The starting design was a helical minibinder of 89 residues, set against a DUF952 domain-containing protein from Ignavibacteriota. All the structures and binding effects described here were computed, and none was measured.

Target sequence: MIYHIIHKSDWVNTFGKEFYEPSSIVKEGFIHCSPAEKILDSCNNFFKHETGLLILCIDESKVRAEIKWEDLYDTGFNFPHIYGKLNKDAVIKTAEIGTDVNGEFVLPEDIFI

Starting binder: QSDAARLLFELARENFDDFSKDQMIKFFEAFFLFILEESDIPVDTEEQLARFEKGFMKMPLDQVRNNLKEALDLAESIEKSAERRKKAR

Predicted structure:
Amino acid sequence: MIYHIIHKSDWVNTFGKEFYEPSSIVKEGFIHCSPAEKILDSCNNFFKHETGLLILCIDESKVRAEIKWEDLYDTGFNFPHIYGKLNKDAVIKTAEIGTDVNGEFVLPEDIFI
Amino acid sequence: QSDAARLLFELARENFDDFSKDQMIKFFEAFFLFILEESDIPVDTEEQLARFEKGFMKMPLDQVRNNLKEALDLAESIEKSAERRKKAR
């Protein structure tokens, strides 16, 4: 299972479409994803102070595009990157994510099932 | 906040496999009205409704059904967030 952070409005804009096609495909060549142990860090590092977020729970075996586990930014950790548009039937679950009173993101219950 | 929308989402969950494509499209129309009334999600309702109907009419039924699952999950998340905001105030 791999995880992608998206704004709710961007997710709603995919309804009626077969694929999710974020601008990162054109700008960087892939969709940014995180493993379970890094998704909270990704929220806090890249989406600080943002609201209206979802986490997409993606079944890797259903993704039609190539997935590369890479450390392109020299973090010491390999992250999953989807090289192409995401077929939406690979998304098996979505979950809303919000922050606590200190502005730190809190993972929703049962996200890792 | 509409009790009718909550009832519609429960009916969709219970009858999920039995919905025709036309019934699923009507659910999405109700779903977007629910988003507009119950959430902070910025949607252009008229443009989105026209696009969704056109897109869904061209999709295979199994892909429309997957979109319905995604919408039901989002609706549940929105309901939980709305309940938390009311209790926090």
């Amino acid at each position: 299972m791999i995880y992608h952070i998206i704004h709710k409005s961007d997710w709603v804009n995919t309804f009626g479409k077969e694929f999710y096609e974020p601008s990162s495909i054109v700008k960087e060549g892939f969709i940014h994803c995180s493993p379970a142990e890094k998704i909270l860090d990704s929220c806090n590092n890249f989406f600080k102070h943002e609201t209206g977020l979802l986490i997409l729970c993606i079944d890797e075996s259903k993704v039609r595009a190539e997935i590369k586990w890479e450390d392109l930014y020299d973090t010491g950790f390999n992250f999953p990157h989807i090289y192409g548009k995401l077929n939406k039937d690979a998304v098996i679950k979505t979950a809303e994510i919000g922050t606590d009173v200190n502005g730190e993101f809190v993972l929703p219950e049962d996200i890792f099932i | 906040q509409s009790d009718a929308a909550r009832l519609l989402f429960e009916l969709a969950r219970e009858n999920f496999d039995d919905f025709s494509k036309d019934q699923m499209i009507k659910f999405f129309e109700a779903f977007f009205l629910f988003i507009l009334e119950e959430s902070d999600i910025p949607v252009d309702t008229e443009e989105q409704l026209a696009r969704f109907e056109k897109g869904f009419m061209k999709m295979p039924l199994d892909q429309v059904r997957n979109n319905l699952k995604e919408a039901l999950d989002l609706a549940e998340s929105i309901e939980k967030s709305a309940e938390r905001r009311k209790k926090a105030r």

The binder's second, third and fourth helices gathered around target Phe15, in a loop just past a helix. Binder Phe28, Phe52, Phe56, Glu70 and Ala71 all touched this residue, while binder Phe32 and Ile41 lay along the target helix. The binder's fourth helix continued toward the target's strands, where its Leu74 met target Leu54 and its Ser81 hydrogen-bonded to target Glu96. Each round made paired mutations in the parent, meaning the best binder so far.

Round 1 changed phenylalanine 52 to tryptophan and leucine 74 to proline. Modeling suggested much looser binding than the parent's. Phe52 had rested on target Val12 and Phe15, and Leu74 on target Leu54, but the variant could not be placed reliably. Proline lacks the backbone NH that a helix needs, and tryptophan may have crowded its site. Both were dropped.

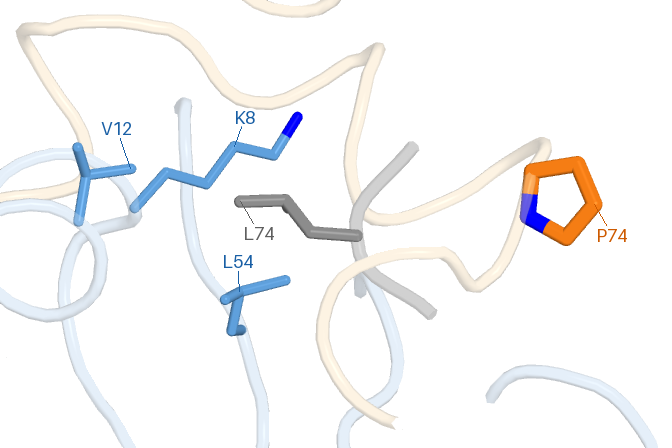
Leucine 74 to proline, overlaid on the parent's pose, with the old side chain in gray, the new in orange, and target Lys8, Val12 and Leu54 in blue. Each close-up shows one of several predicted models, with close polar atoms joined by dashes; the text counts only contacts that most of the models share.

Round 2 changed isoleucine 41 to alanine and alanine 71 to lysine. The predicted effect was strongly unfavorable, and the parent stayed. Ile41, in a loop, had covered target Lys8 and Ser9, while Ala71 sat against target Phe15. No dependable complex emerged, perhaps because the loop lost nonpolar surface or a long, charged lysine could not fit where a methyl group had.

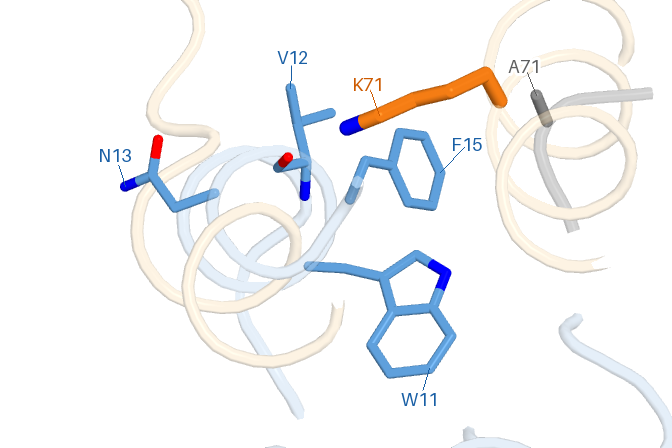
Alanine 71 to lysine, overlaid on the parent's pose, with target Trp11, Val12, Asn13 and Phe15.

Round 3 changed phenylalanine 31 to tryptophan and glutamate 70 to lysine. Following these mutations, the binder was predicted to hold about as tightly as the parent. In the second helix, Trp31 reached target Val12 and Phe15, where Phe31 had made no lasting contact. Lys70 still touched target Trp11 and Phe15, but traded the salt bridge to target Lys88 for packing and a backbone hydrogen bond at target Val91. Gains and losses may have canceled, and neither mutation was kept.

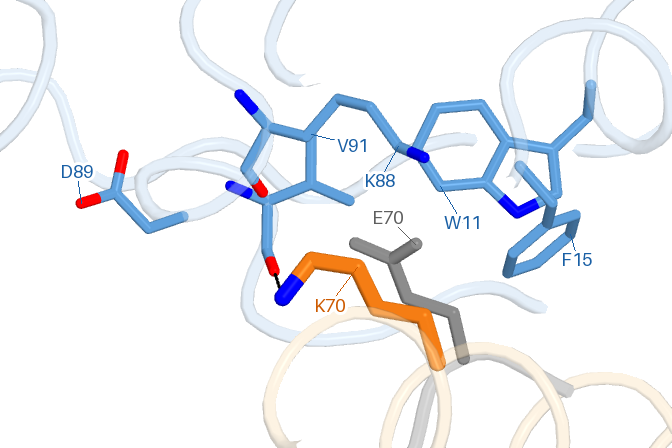
Glutamate 70 to lysine, with target Trp11, Phe15, Lys88, Asp89 and Val91.

Round 4 changed leucine 74 to isoleucine and serine 81 to glycine. One would expect this variant to bind far more weakly, and it was discarded. The old residues had tied the fourth helix to target Leu54 and Glu96, and the new arrangement was uncertain. Beta-branched isoleucine and flexible glycine each favor a helix less than the residue replaced, so either could have contributed.

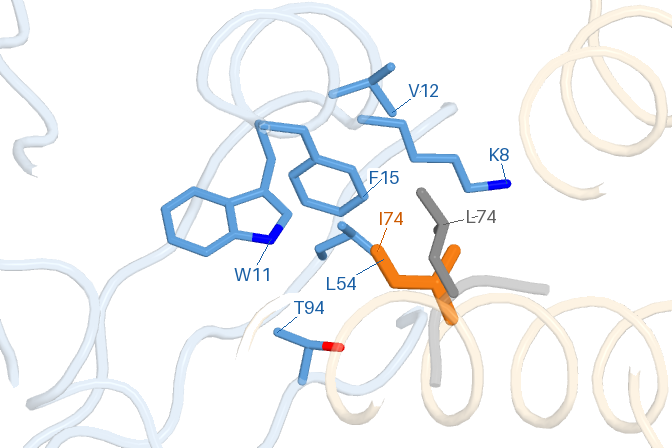
Leucine 74 to isoleucine, with target residues including Trp11, Phe15 and Leu54.

Round 5 changed methionine 59 to tyrosine and leucine 74 to alanine. Against this target, the pair was computed to be highly unfavorable and was set aside. Met59, in a loop, had lain over target Gly16 and Lys17. The model settled on no clear pose, but a rigid ring may have fitted that spot poorly, and Ala74 was probably too short to reach target Leu54.

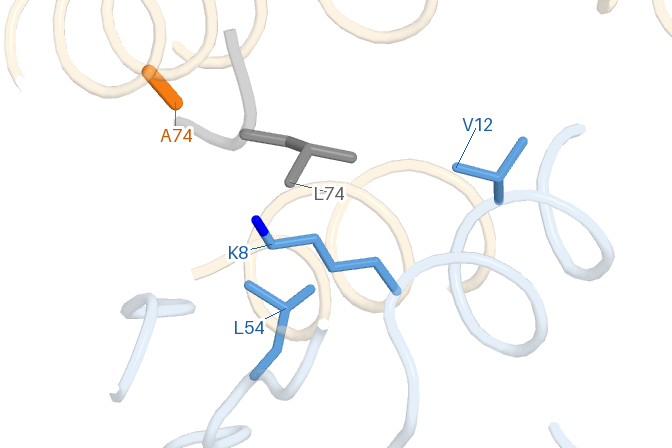
Leucine 74 to alanine, overlaid on the parent's pose, with target Lys8, Val12 and Leu54.

Round 6 changed phenylalanine 28 to histidine and phenylalanine 32 to histidine. Together they greatly weakened predicted binding and were rejected. These second-helix phenylalanines had contacted target Phe15 and Val12, respectively. Histidine is smaller and more polar, likely a poor match for that nonpolar patch, though the variant gave no trustworthy contacts to inspect.

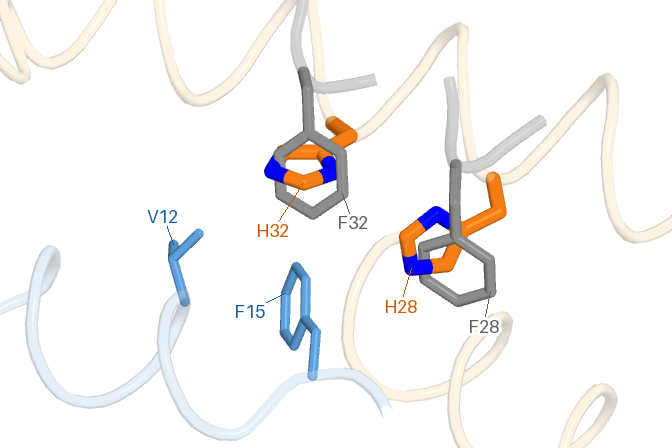
Phenylalanines 28 and 32 to histidine, with target Val12 and Phe15.

Round 7 changed lysine 69 to arginine and aspartate 73 to glutamate. The modeled complex suggested much tighter binding, and this became the parent. On the fourth helix, Lys69 had lacked a stable partner and Asp73 had only grazed target Thr94. Now Arg69 hydrogen-bonded to the backbone of target Val91, while Glu73 lay against target Lys93 and bonded to both backbone and side chain of target Thr94. Both mutations preserved charge and added reach, which plausibly let the helix engage the target strand, although their shares cannot be separated. Elsewhere, binder Ile35 gained contact with target Phe15.

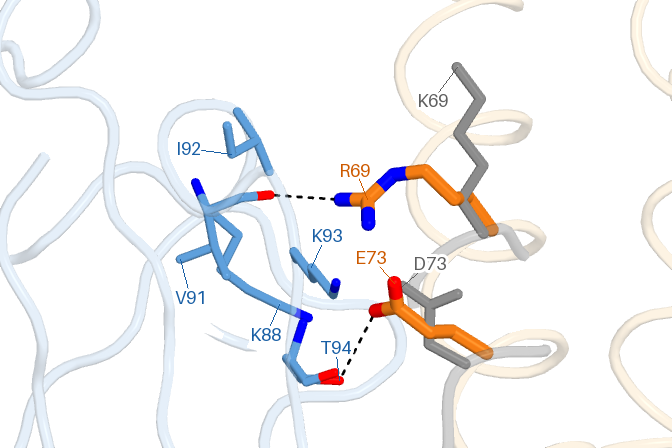
Aspartate 73 to glutamate and lysine 69 to arginine, with target Lys88, Val91, Ile92, Lys93 and Thr94.

Round 8 changed asparagine 67 to aspartate and serine 77 to aspartate. The computed effect was very unfavorable, so neither was retained. Asp67 kept the hydrogen bond to the backbone of target Gly16 and formed a salt bridge with target Lys88, but binder Glu70 lost its own bridge to that lysine. Ser77 had hydrogen-bonded to target Glu96, whereas Asp77 hardly reached it, plausibly because the two carboxylates repelled each other.

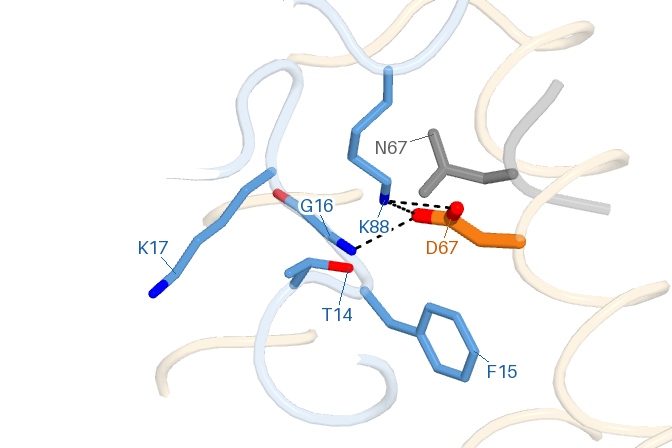
Asparagine 67 to aspartate, with target Thr14, Phe15, Gly16, Lys17 and Lys88.

Round 9 changed arginine 51 to methionine and asparagine 66 to phenylalanine. After these mutations, the binder was expected to hold less tightly, and the parent stood. Phe66 touched target Lys88 as well as Asp89, the asparagine's partner. In the third helix, however, Met51 lost the arginine's hydrogen bond to the backbone of target Phe15 and found no replacement. The added packing may not have repaid that loss.

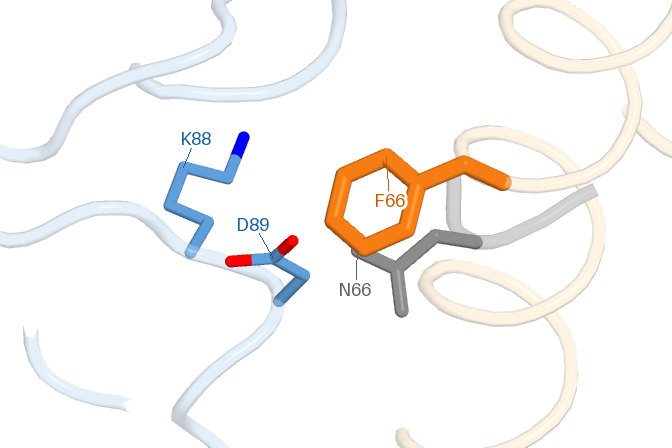
Asparagine 66 to phenylalanine, with target Lys88 and Asp89.

Round 10 changed phenylalanine 52 to histidine and alanine 71 to lysine. One would expect far weaker binding from this variant, which was dropped. Both original residues had bordered target Phe15, and the new complex was poorly defined. Lys71 had now appeared in two large losses, suggesting that the site disfavored bulk or charge, although polar His52 could also have been responsible.

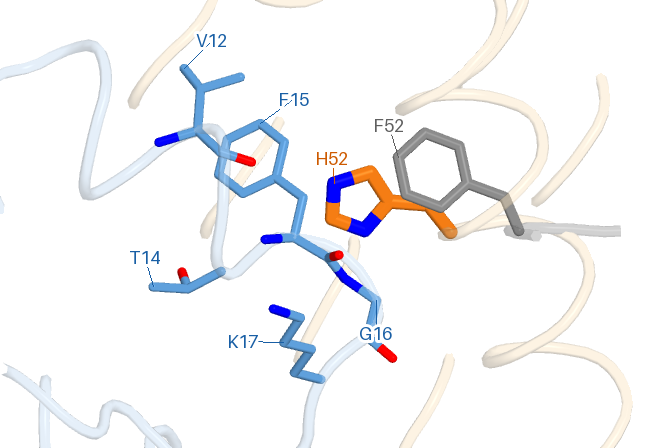
Phenylalanine 52 to histidine, overlaid on the parent's pose, with target residues including Val12, Phe15 and Gly16.

Round 11 changed phenylalanine 28 to arginine and leucine 74 to valine. For this pair the prediction was sharply unfavorable, leaving the parent in place. Phe28 had touched target Phe15, and Leu74 target Lys8 and Leu54. With the variant's position unresolved, one can only infer that charge beside the target's ring, a shorter branched residue at binder position 74, or both disturbed the packing.

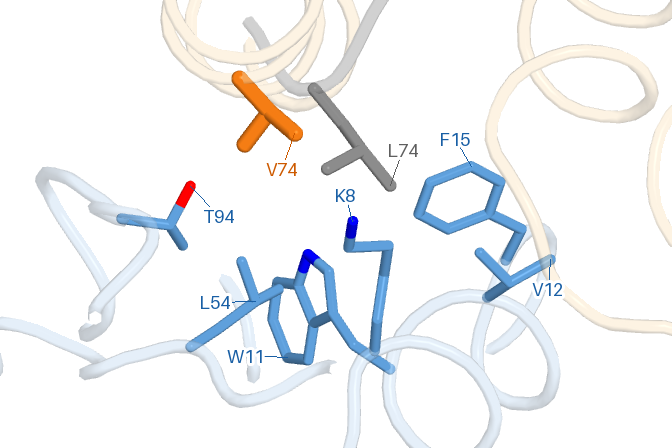
Leucine 74 to valine, overlaid on the parent's pose, with target residues including Lys8, Phe15 and Leu54.

Round 12 changed methionine 59 to tryptophan and glutamate 73 to glutamine. These mutations severely weakened modeled binding and were not kept. No convincing pose remained. Tryptophan may have been too bulky where Met59 met target Gly16. Glutamine preserved the length of Glu73 but removed its charge, which may have mattered beside target Lys93 and in the hydrogen bonds to target Thr94.

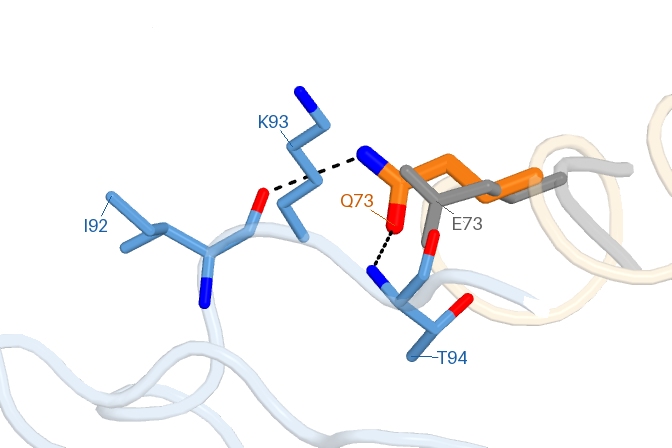
Glutamate 73 to glutamine, with target Ile92, Lys93 and Thr94.

Round 13 changed serine 39 to threonine and glutamate 73 to glycine. The model pointed to much looser binding, and the pair was rejected. Ser39, in a loop, had merely brushed target Lys8, so suspicion fell mainly on Gly73, which had no side chain to offer target Thr94 and could have loosened the helix. The variant's placement was too uncertain to confirm this.

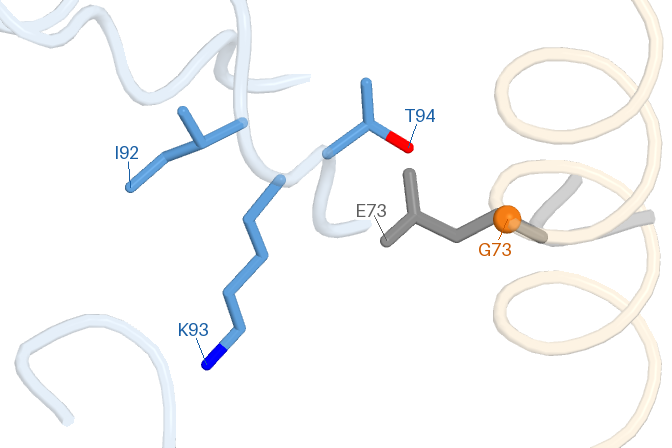
Glutamate 73 to glycine, with target Ile92, Lys93 and Thr94.

Round 14 changed isoleucine 41 to serine and serine 77 to arginine. The effect on predicted binding was heavily unfavorable, and the parent remained. Ile41 had been lying against target Ser9 and Val12, and Ser77 against target Glu96. Arginine might in principle have paired with that glutamate, but no credible complex appeared. Its bulk, or the loss of nonpolar surface in the binder loop, may have outweighed any attraction.

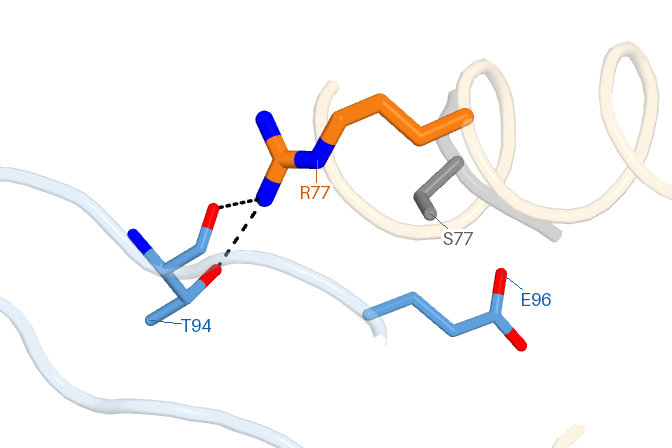
Serine 77 to arginine, with target Thr94 and Glu96.

Round 15 changed asparagine 67 to alanine and serine 81 to proline. With these mutations, the binder was predicted to hold far less tightly, and both were discarded. Ala67 lost the hydrogen bond to the backbone of target Gly16, and Pro81 lost the one to target Glu96. The binder shifted, and its Arg51 let go of the backbone of target Phe15. Missing polar anchors or a proline-distorted helix could explain the movement.

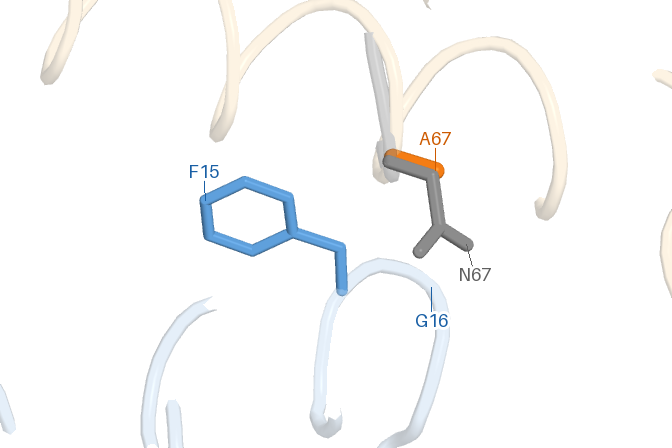
Asparagine 67 to alanine, with the parent overlaid on the new pose beside target Phe15 and Gly16.

Round 16 changed proline 42 to valine and serine 77 to isoleucine. One would expect this variant to bind more tightly, and it became the parent. Ile77 gave up the serine's hydrogen bond but spread across target Leu54, Thr94, Ala95 and Glu96, while binder Arg84 gained a salt bridge to that glutamate. Nonpolar coverage of the strands was a plausible source of the gain. Binder position 42 had no consistent target contact before or after, though an indirect effect through its loop remained possible.

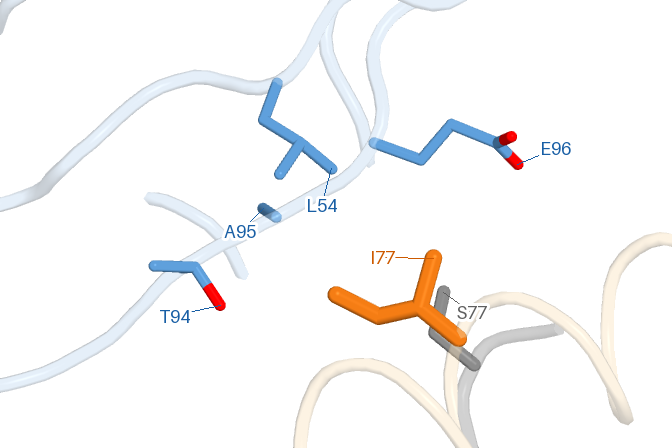
Serine 77 to isoleucine, with target Leu54, Thr94, Ala95 and Glu96.

Round 17 changed glutamine 1 to serine and phenylalanine 52 to isoleucine. The pair improved predicted binding and was kept. The binder's first residue engaged the target in neither form, and Ile52 touched target Phe15 and Gly16 just as Phe52 had. Other contacts rearranged, with binder Phe32 moving from target Val12 to Phe15 and binder Ile77 leaving target Leu54, but these shifts did not clearly explain the gain.

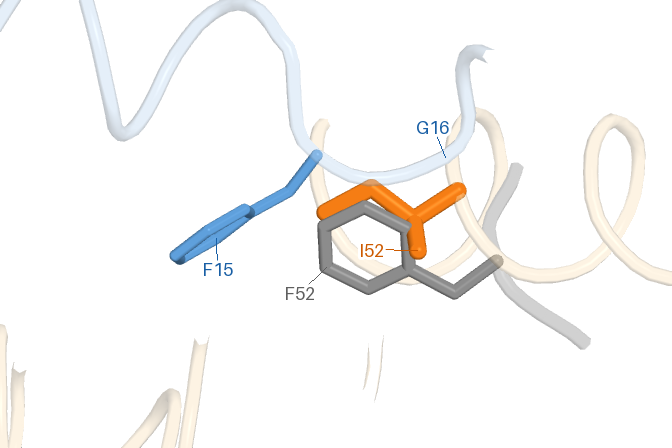
Phenylalanine 52 to isoleucine, with target Phe15 and Gly16.

That variant was the best overall, carrying Ser1, Val42, Ile52, Arg69, Glu73 and Ile77. Its interface was modeled with confidence, and its predicted binding was far better than the starting design's.

Final binder: SSDAARLLFELARENFDDFSKDQMIKFFEAFFLFILEESDIVVDTEEQLARIEKGFMKMPLDQVRNNLREALELAEIIEKSAERRKKAR

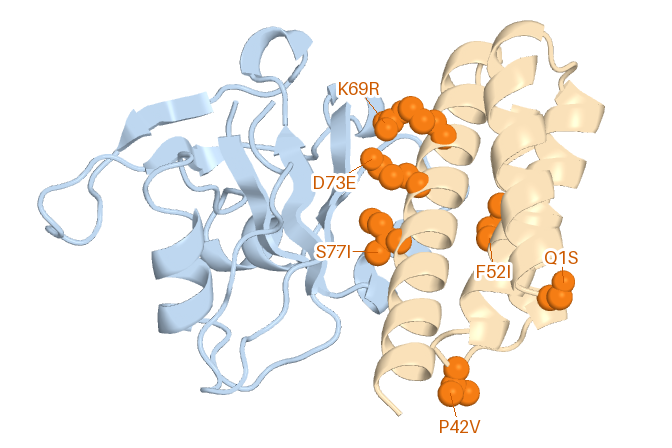
The whole final complex, with the target in pale blue, the binder in pale orange, and side chains that differ from the start as orange spheres.

For this target, the predictions favored a nonpolar enclosure around its Phe15, built from binder Phe28, Phe32, Ile35, Ile52 and a small Ala71. Hydrophobic side chains extended that patch, with binder Ile41 on the target helix, Phe56 and Met59 on the target loop, and Leu74 and Ile77 on the target strands. The favored polar residues were those able to reach target backbone: binder Arg51, Asn67, Arg69 and Glu73 bonded to target Phe15, Gly16, Val91 and Thr94, respectively. Binder Glu70 and Arg84 added salt bridges to target Lys88 and Glu96, although the former appeared replaceable.

The predictions disfavored variants that put histidine or charge into the enclosure, shrank binder Ile41, placed a large ring at position 59, or charged position 77. They also went against replacing binder Asn67 or Leu74, neutralizing Glu73, and putting proline or glycine in the fourth helix. Because every mutation came with a partner, these cautions were best supported where they recurred, above all at binder Leu74.